Engineer: A tyrosine sits among acidic side chains on a helix of our target, a UPF0149 family protein from Pseudomonadota. How does our 64-residue minibinder meet that site?

Target: MLSVSFPELEDTLAEAGSPTEAAEAHGTLCGALCAQAPLRFEAWLEELLEDGEGQSEQTREVLLTVFRQTSEHLSGDGMQFAPLLPDDDEPLVGRTSALAHWCEGFLYGLGAGGLTSLDALPGEVGEVVRDFSEISRAGGGDGEATETDEQAYAELVEYIRVGVQLVYDELAPPAQCPATVLPGSLTPPA

Starting binder: MKLSKEEIIKALEEYKELNGEDGKRLYEIWKKDIEEEIEPEDLSPIFYKAVRILIKLQKKRRRR

Analyst: The structures and binding effects are all model predictions, so experiments might show something different. That tyrosine is the target's Y159, and the binder's third helix lays I46, K49 and A50 against it. Farther along, binder I53, L54 and L57 cover a hydrophobic patch formed by target M79, V162 and L166, while lysines and arginines pair with the surrounding acids. The binder's first two helices reach target Q151, E158 and R161.

Engineer: In the first trial, does Q58L bind more tightly or more loosely than the starting design?

Analyst: Neither; it is predicted to bind about as well. Q58, on the third helix, only grazes target M79, and leucine makes no lasting contact. Hydrogen bonds from binder Y15 to target R161 and binder D33 to target Q151 disappear at no evident cost. The starting design remains the running best.

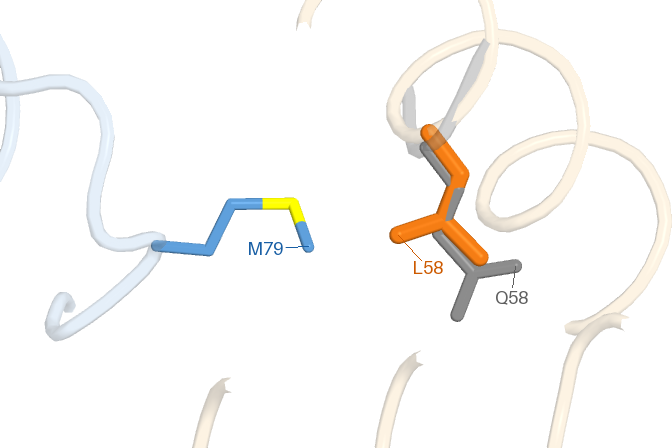
Q58L near target M79, with the old side chain gray, the new one orange and target residues blue. In every panel, a dashed line is a polar contact in that particular model; the text goes by what most predictions agree on, which may be fewer bonds.

Engineer: Would Y15D/D33N/R52N bind more weakly or more strongly?

Analyst: Far more weakly, the prediction says. Y15, on the first helix, had hydrogen-bonded to target E158 and R161, and D33, on the second, to target Q151; binder R52 had no stable partner. Aspartate near E158 might be repelled, but the variant cannot be placed reliably, so the cause is unresolved.

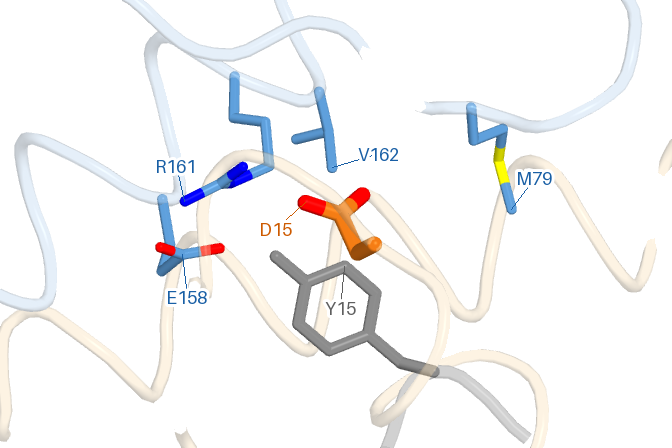
Y15D, laid onto the earlier design's pose, with target M79, E158, R161 and V162.

Engineer: Could K32I/A50L/R52P cost the binder some of its grip?

Analyst: Yes, the predicted grip loosens greatly, and no dependable binding arrangement emerges. Of these binder residues, only A50 had a steady contact, against target Y159. Leucine may crowd that spot, and proline may disrupt the third helix, though their effects cannot be separated.

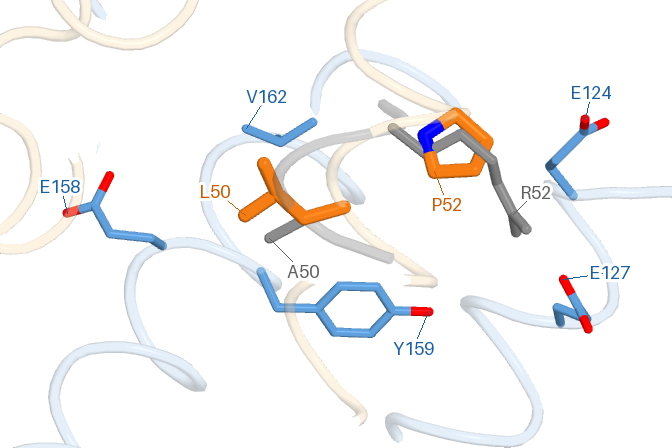
A50L and R52P with target E124, E127, E158, Y159 and V162.

Engineer: Is Y15H/S44R/F47S worth synthesizing for tighter binding?

Analyst: Probably not; computed binding looks unchanged. H15 only brushes target E158 and R161, giving up tyrosine's hydrogen bonds. In the loop before the third helix, R44 replaces serine's hydrogen bond to target E155 with a salt bridge, while S47 hydrogen-bonds to that glutamate where phenylalanine had rested against it. Gains and losses may cancel.

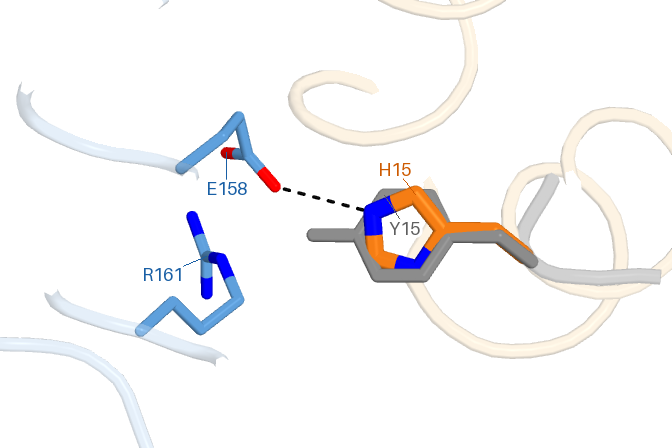
Y15H beside target E158 and R161.

Engineer: Is D22Y likely to reinforce the interaction?

Analyst: No, the modelled interaction stays about as it is. D22, on the second helix, has only glancing contact with target M1 and R161. Tyrosine settles against R161, apparently adding too little to matter.

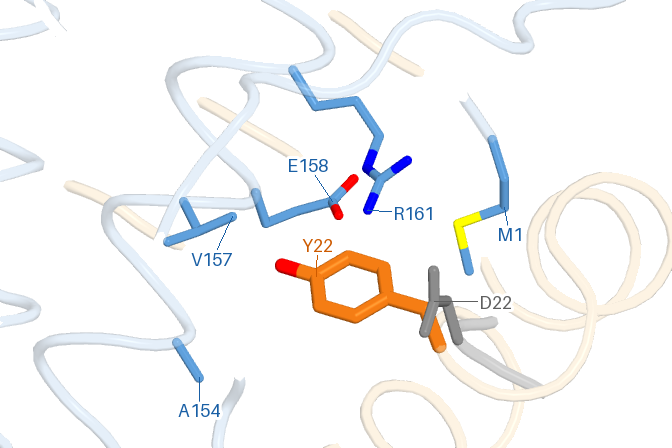
D22Y with target M1, A154, V157, E158 and R161.

Engineer: Were the binder to carry L26F/I53L/Q58I, how would it fare?

Analyst: On par with the running best, by prediction. F26 lies against target E158 as leucine did. L53 keeps target L166 but exchanges V162 for E124 and Y159, and binder I58 has no steady partner. These hydrophobic replacements seem tolerated together.

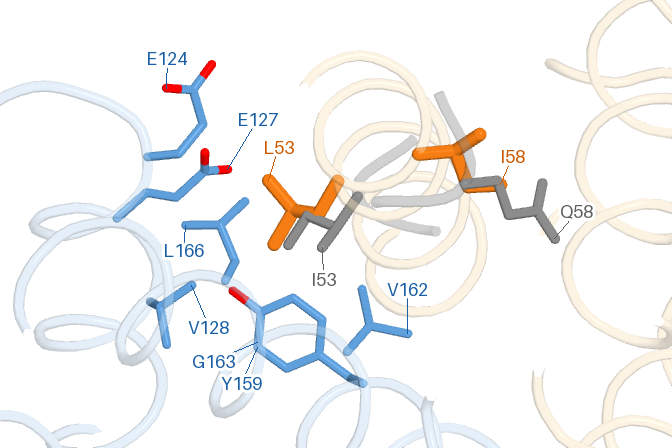
I53L and Q58I with target residues including E124, Y159, V162 and L166.

Engineer: Does D33L/K49I/L57V bind more tightly or more loosely?

Analyst: Much more loosely in the prediction, with no trustworthy placement on the target. Binder K49 had formed salt bridges with target E127 and D131, which isoleucine cannot make. L57 had nestled among target M79, V162, Q165 and L166, where valine has less reach, and D33 had hydrogen-bonded to target Q151. Any of these changes could contribute.

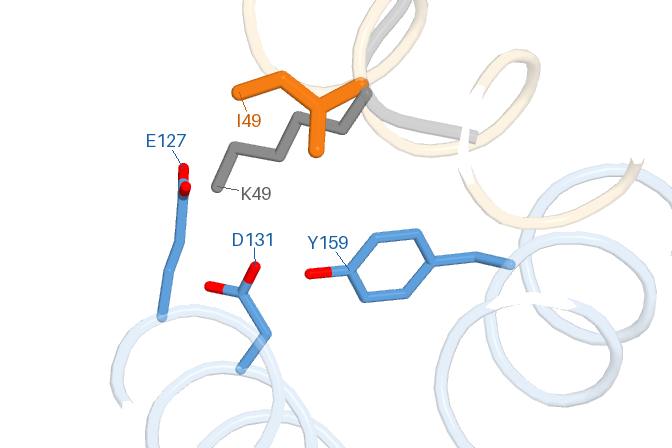
K49I, laid onto the earlier design's pose, with target E127, D131 and Y159.

Engineer: Would E17K/D33Y/E37G make binding weaker or stronger?

Analyst: Stronger, according to the model, and this becomes the running best. Binder D33 hydrogen-bonded to target Q151 but sat close to the like-charged E155. Y33 removes that repulsion and hydrogen-bonds to E155 instead. Binder positions 17 and 37 have no steady contact before or after, although shedding acids may suit so acidic a site. Elsewhere, binder N19 gains a hydrogen bond to the backbone of target G78, while binder Y15 loses its hydrogen bonds. The credit belongs to the set.

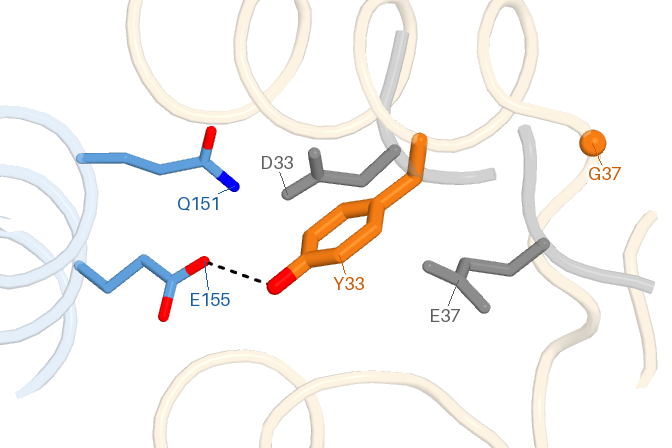
D33Y and E37G with target Q151 and E155.

Engineer: Could K32Y/Y33G/S44K loosen that new design's grip?

Analyst: Yes, the computed grip loosens sharply. K44 turns a hydrogen bond with target E155 into a salt bridge, but G33 loses tyrosine's bond to the same residue, and Y32 loses lysine's faint touch on target Q151. Glycine may also destabilize the second helix.

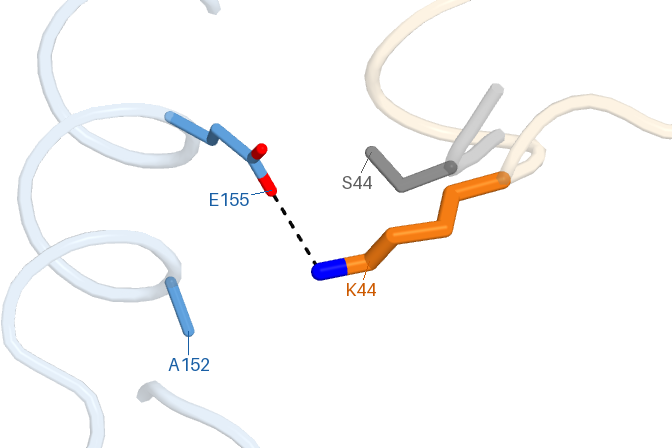
S44K beside target A152 and E155.

Engineer: Is D22Y worth making on the current running best?

Analyst: No, it is predicted to bind far worse. Here binder D22 forms a salt bridge with target R161, which tyrosine trades for a marginal contact with E158. Binder N19 also loses its hydrogen bonds to the backbone of target G78 and M79. The same substitution was neutral earlier, perhaps because aspartate then had little to lose.

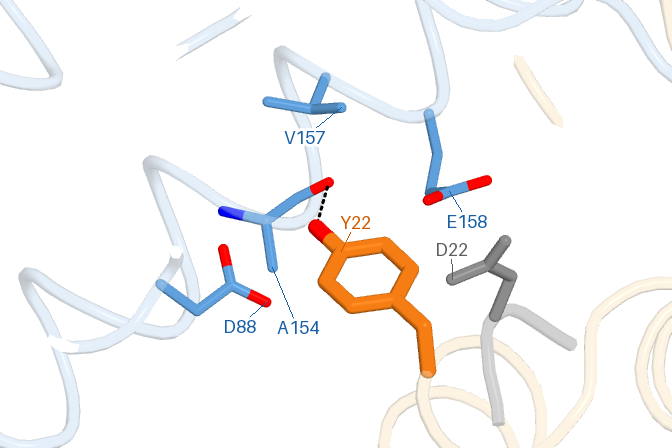
D22Y, with the old binder laid onto the new pose, near target D88, A154, V157 and E158.

Engineer: Is the interaction likely to be reinforced by R25K/Y33A/I46Y?

Analyst: No, it is expected to be badly undermined. On the second helix, K25 loses arginine's salt bridge to target D88 yet stays near the positive R161, and A33 cannot hydrogen-bond to target E155. Y46 keeps target L156 and Y159 but exchanges E155 for D131. Retreat from E155 may be part of the cost.

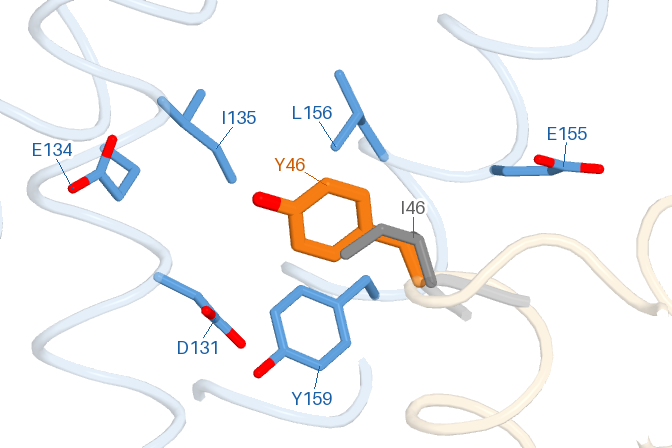
I46Y with target residues including D131, E155, L156 and Y159.

Engineer: How would a binder carrying A50L/K60Y/R64M fare?

Analyst: Far worse than the running best, in the model. L50 touches target E158 as well as Y159, and Y60 hydrogen-bonds to target E170, which lysine only skimmed. However, the terminal M64 loses arginine's salt bridge to target D77, and binder N19 loses its bonds to the target backbone. Those losses, or extra bulk at position 50, may outweigh the new contacts.

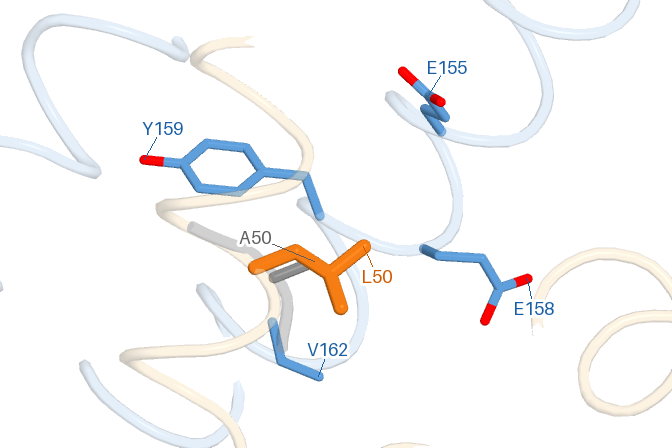
A50L with target E155, E158, Y159 and V162.

Engineer: Does I53V bind more tightly or more loosely?

Analyst: Neither; predicted binding is about the same, so I53 stays. Valine gives up target Y159 but still reaches V162 and L166, which seems to be enough hydrophobic cover.

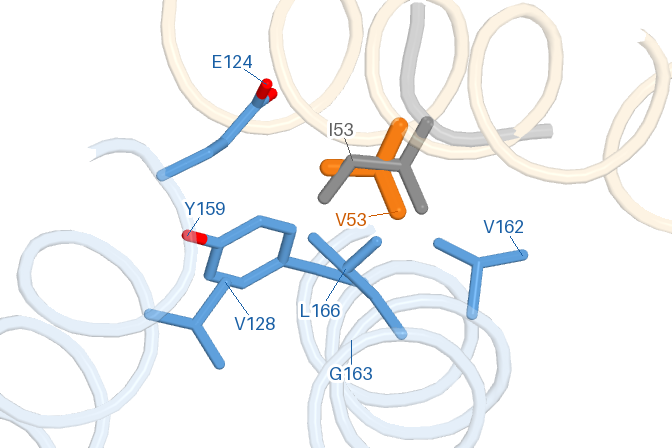
I53V with target residues including Y159, V162 and L166.

Engineer: Would I53A be weaker or stronger?

Analyst: Weaker, the model predicts. Alanine loses target Y159 and scarcely reaches V162 and L166, and binder L57 also slips off V162. Taken with valine and leucine, this suggests that position 53 needs some hydrophobic bulk but is flexible about shape.

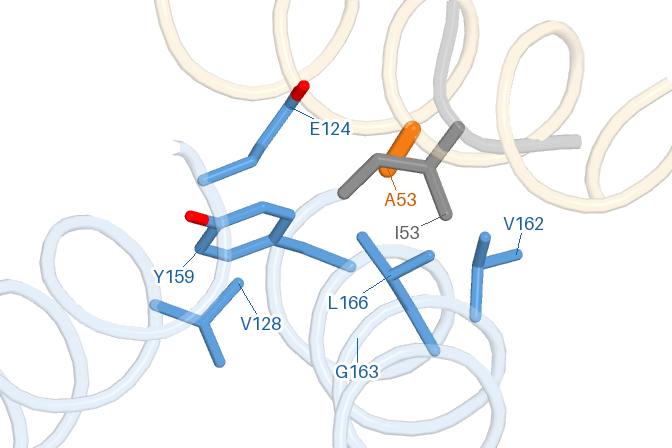
I53A with target residues including E124, Y159, V162 and L166.

Engineer: Could I46T cost the binder some grip?

Analyst: No, the predicted grip tightens, and T46 joins the running best. At the start of the third helix, threonine touches the same target residues as isoleucine: E155, L156 and Y159. The contacts therefore don't explain the gain, though a smaller, more polar side chain may sit more comfortably beside the glutamate.

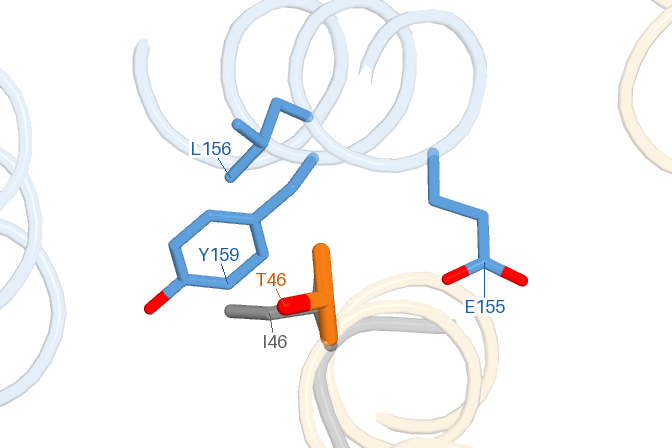
I46T with target E155, L156 and Y159.

Engineer: Is D22N/Y33N/T46R worth synthesizing?

Analyst: No, its computed binding is far worse. N22 still lies against target R161 but cannot form the salt bridge, and the short N33 loses the hydrogen bond to target E155. R46 also leaves E155, and its new salt bridge with target E134 evidently fails to rescue the combination.

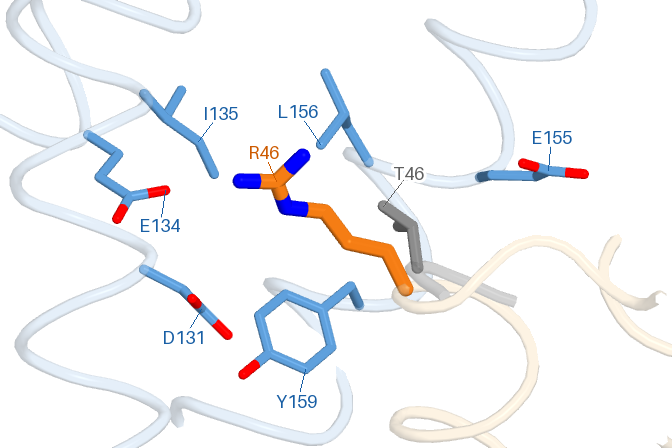
T46R with target residues including E134, E155, L156 and Y159.

Engineer: Is D22Y/L26M/K59E likely to reinforce the interaction?

Analyst: Yes, it is predicted to be reinforced, and all three substitutions are kept. Y22 gives up the salt bridge but now rests against target Q80, A82 and R161 and hydrogen-bonds to the Q80 backbone. M26 touches target E158 more lightly than leucine did, and position 59 has no steady contact either way. Binder L18 also gains contact with target G78 and M79. Flexible methionine might let the tyrosine turn toward this loop, but no variant isolates that effect.

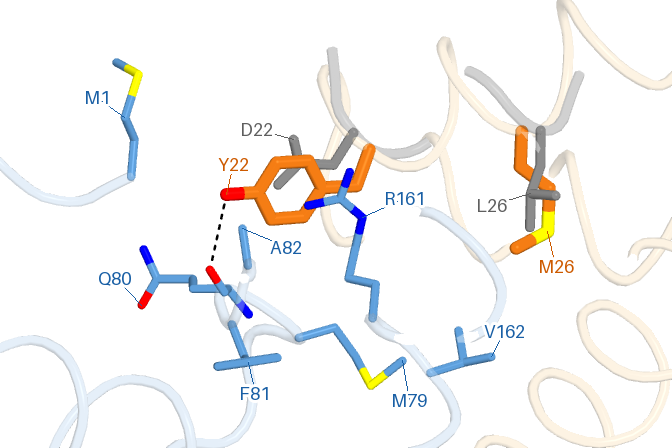
D22Y and L26M with target residues including M79, Q80, A82 and R161.

Engineer: Which design is best overall?

Analyst: The one carrying E17K/D22Y/L26M/D33Y/E37G/I46T/K59E. It is predicted to bind far better than the start, with a confidently modelled interface.

Final binder: MKLSKEEIIKALEEYKKLNGEYGKRMYEIWKKYIEEGIEPEDLSPTFYKAVRILIKLQEKRRRR

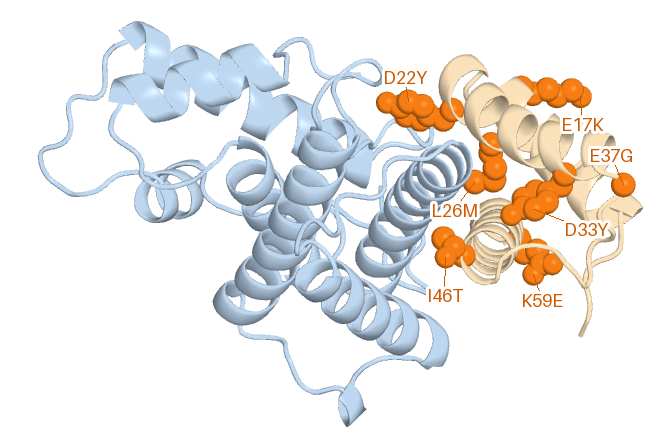
The whole final complex, with the target pale blue, the binder pale orange and side chains that differ from the start as orange spheres.

Engineer: What does this target want from a binder?

Analyst: The predictions favor a helix with a hydrophobic center and positive edges. Binder A50, I53 and L57 cover target Y159, V162, L166 and M79, with valine also acceptable at 53. Around them, binder R25, K49, R52, K56, K60, R61 and R64 pair with target acids, although none is tested alone.

Near target E155, they favor uncharged hydroxyl side chains: binder Y33 and S44 for hydrogen bonds, and T46 for close contact. Only threonine's benefit is isolated. At the target loop around M79, binder N19 and Y22 hydrogen-bond to the backbone, but tyrosine at 22 depends on its surroundings and is part of an improvement only alongside L26M/K59E.

They argue against shrinking binder position 53 to alanine. Less certainly, because the substitutions come in groups, they also disfavor leucine at 50, proline within the third helix, replacing Y33, and removing the salt bridges of binder R25, K49 or R64.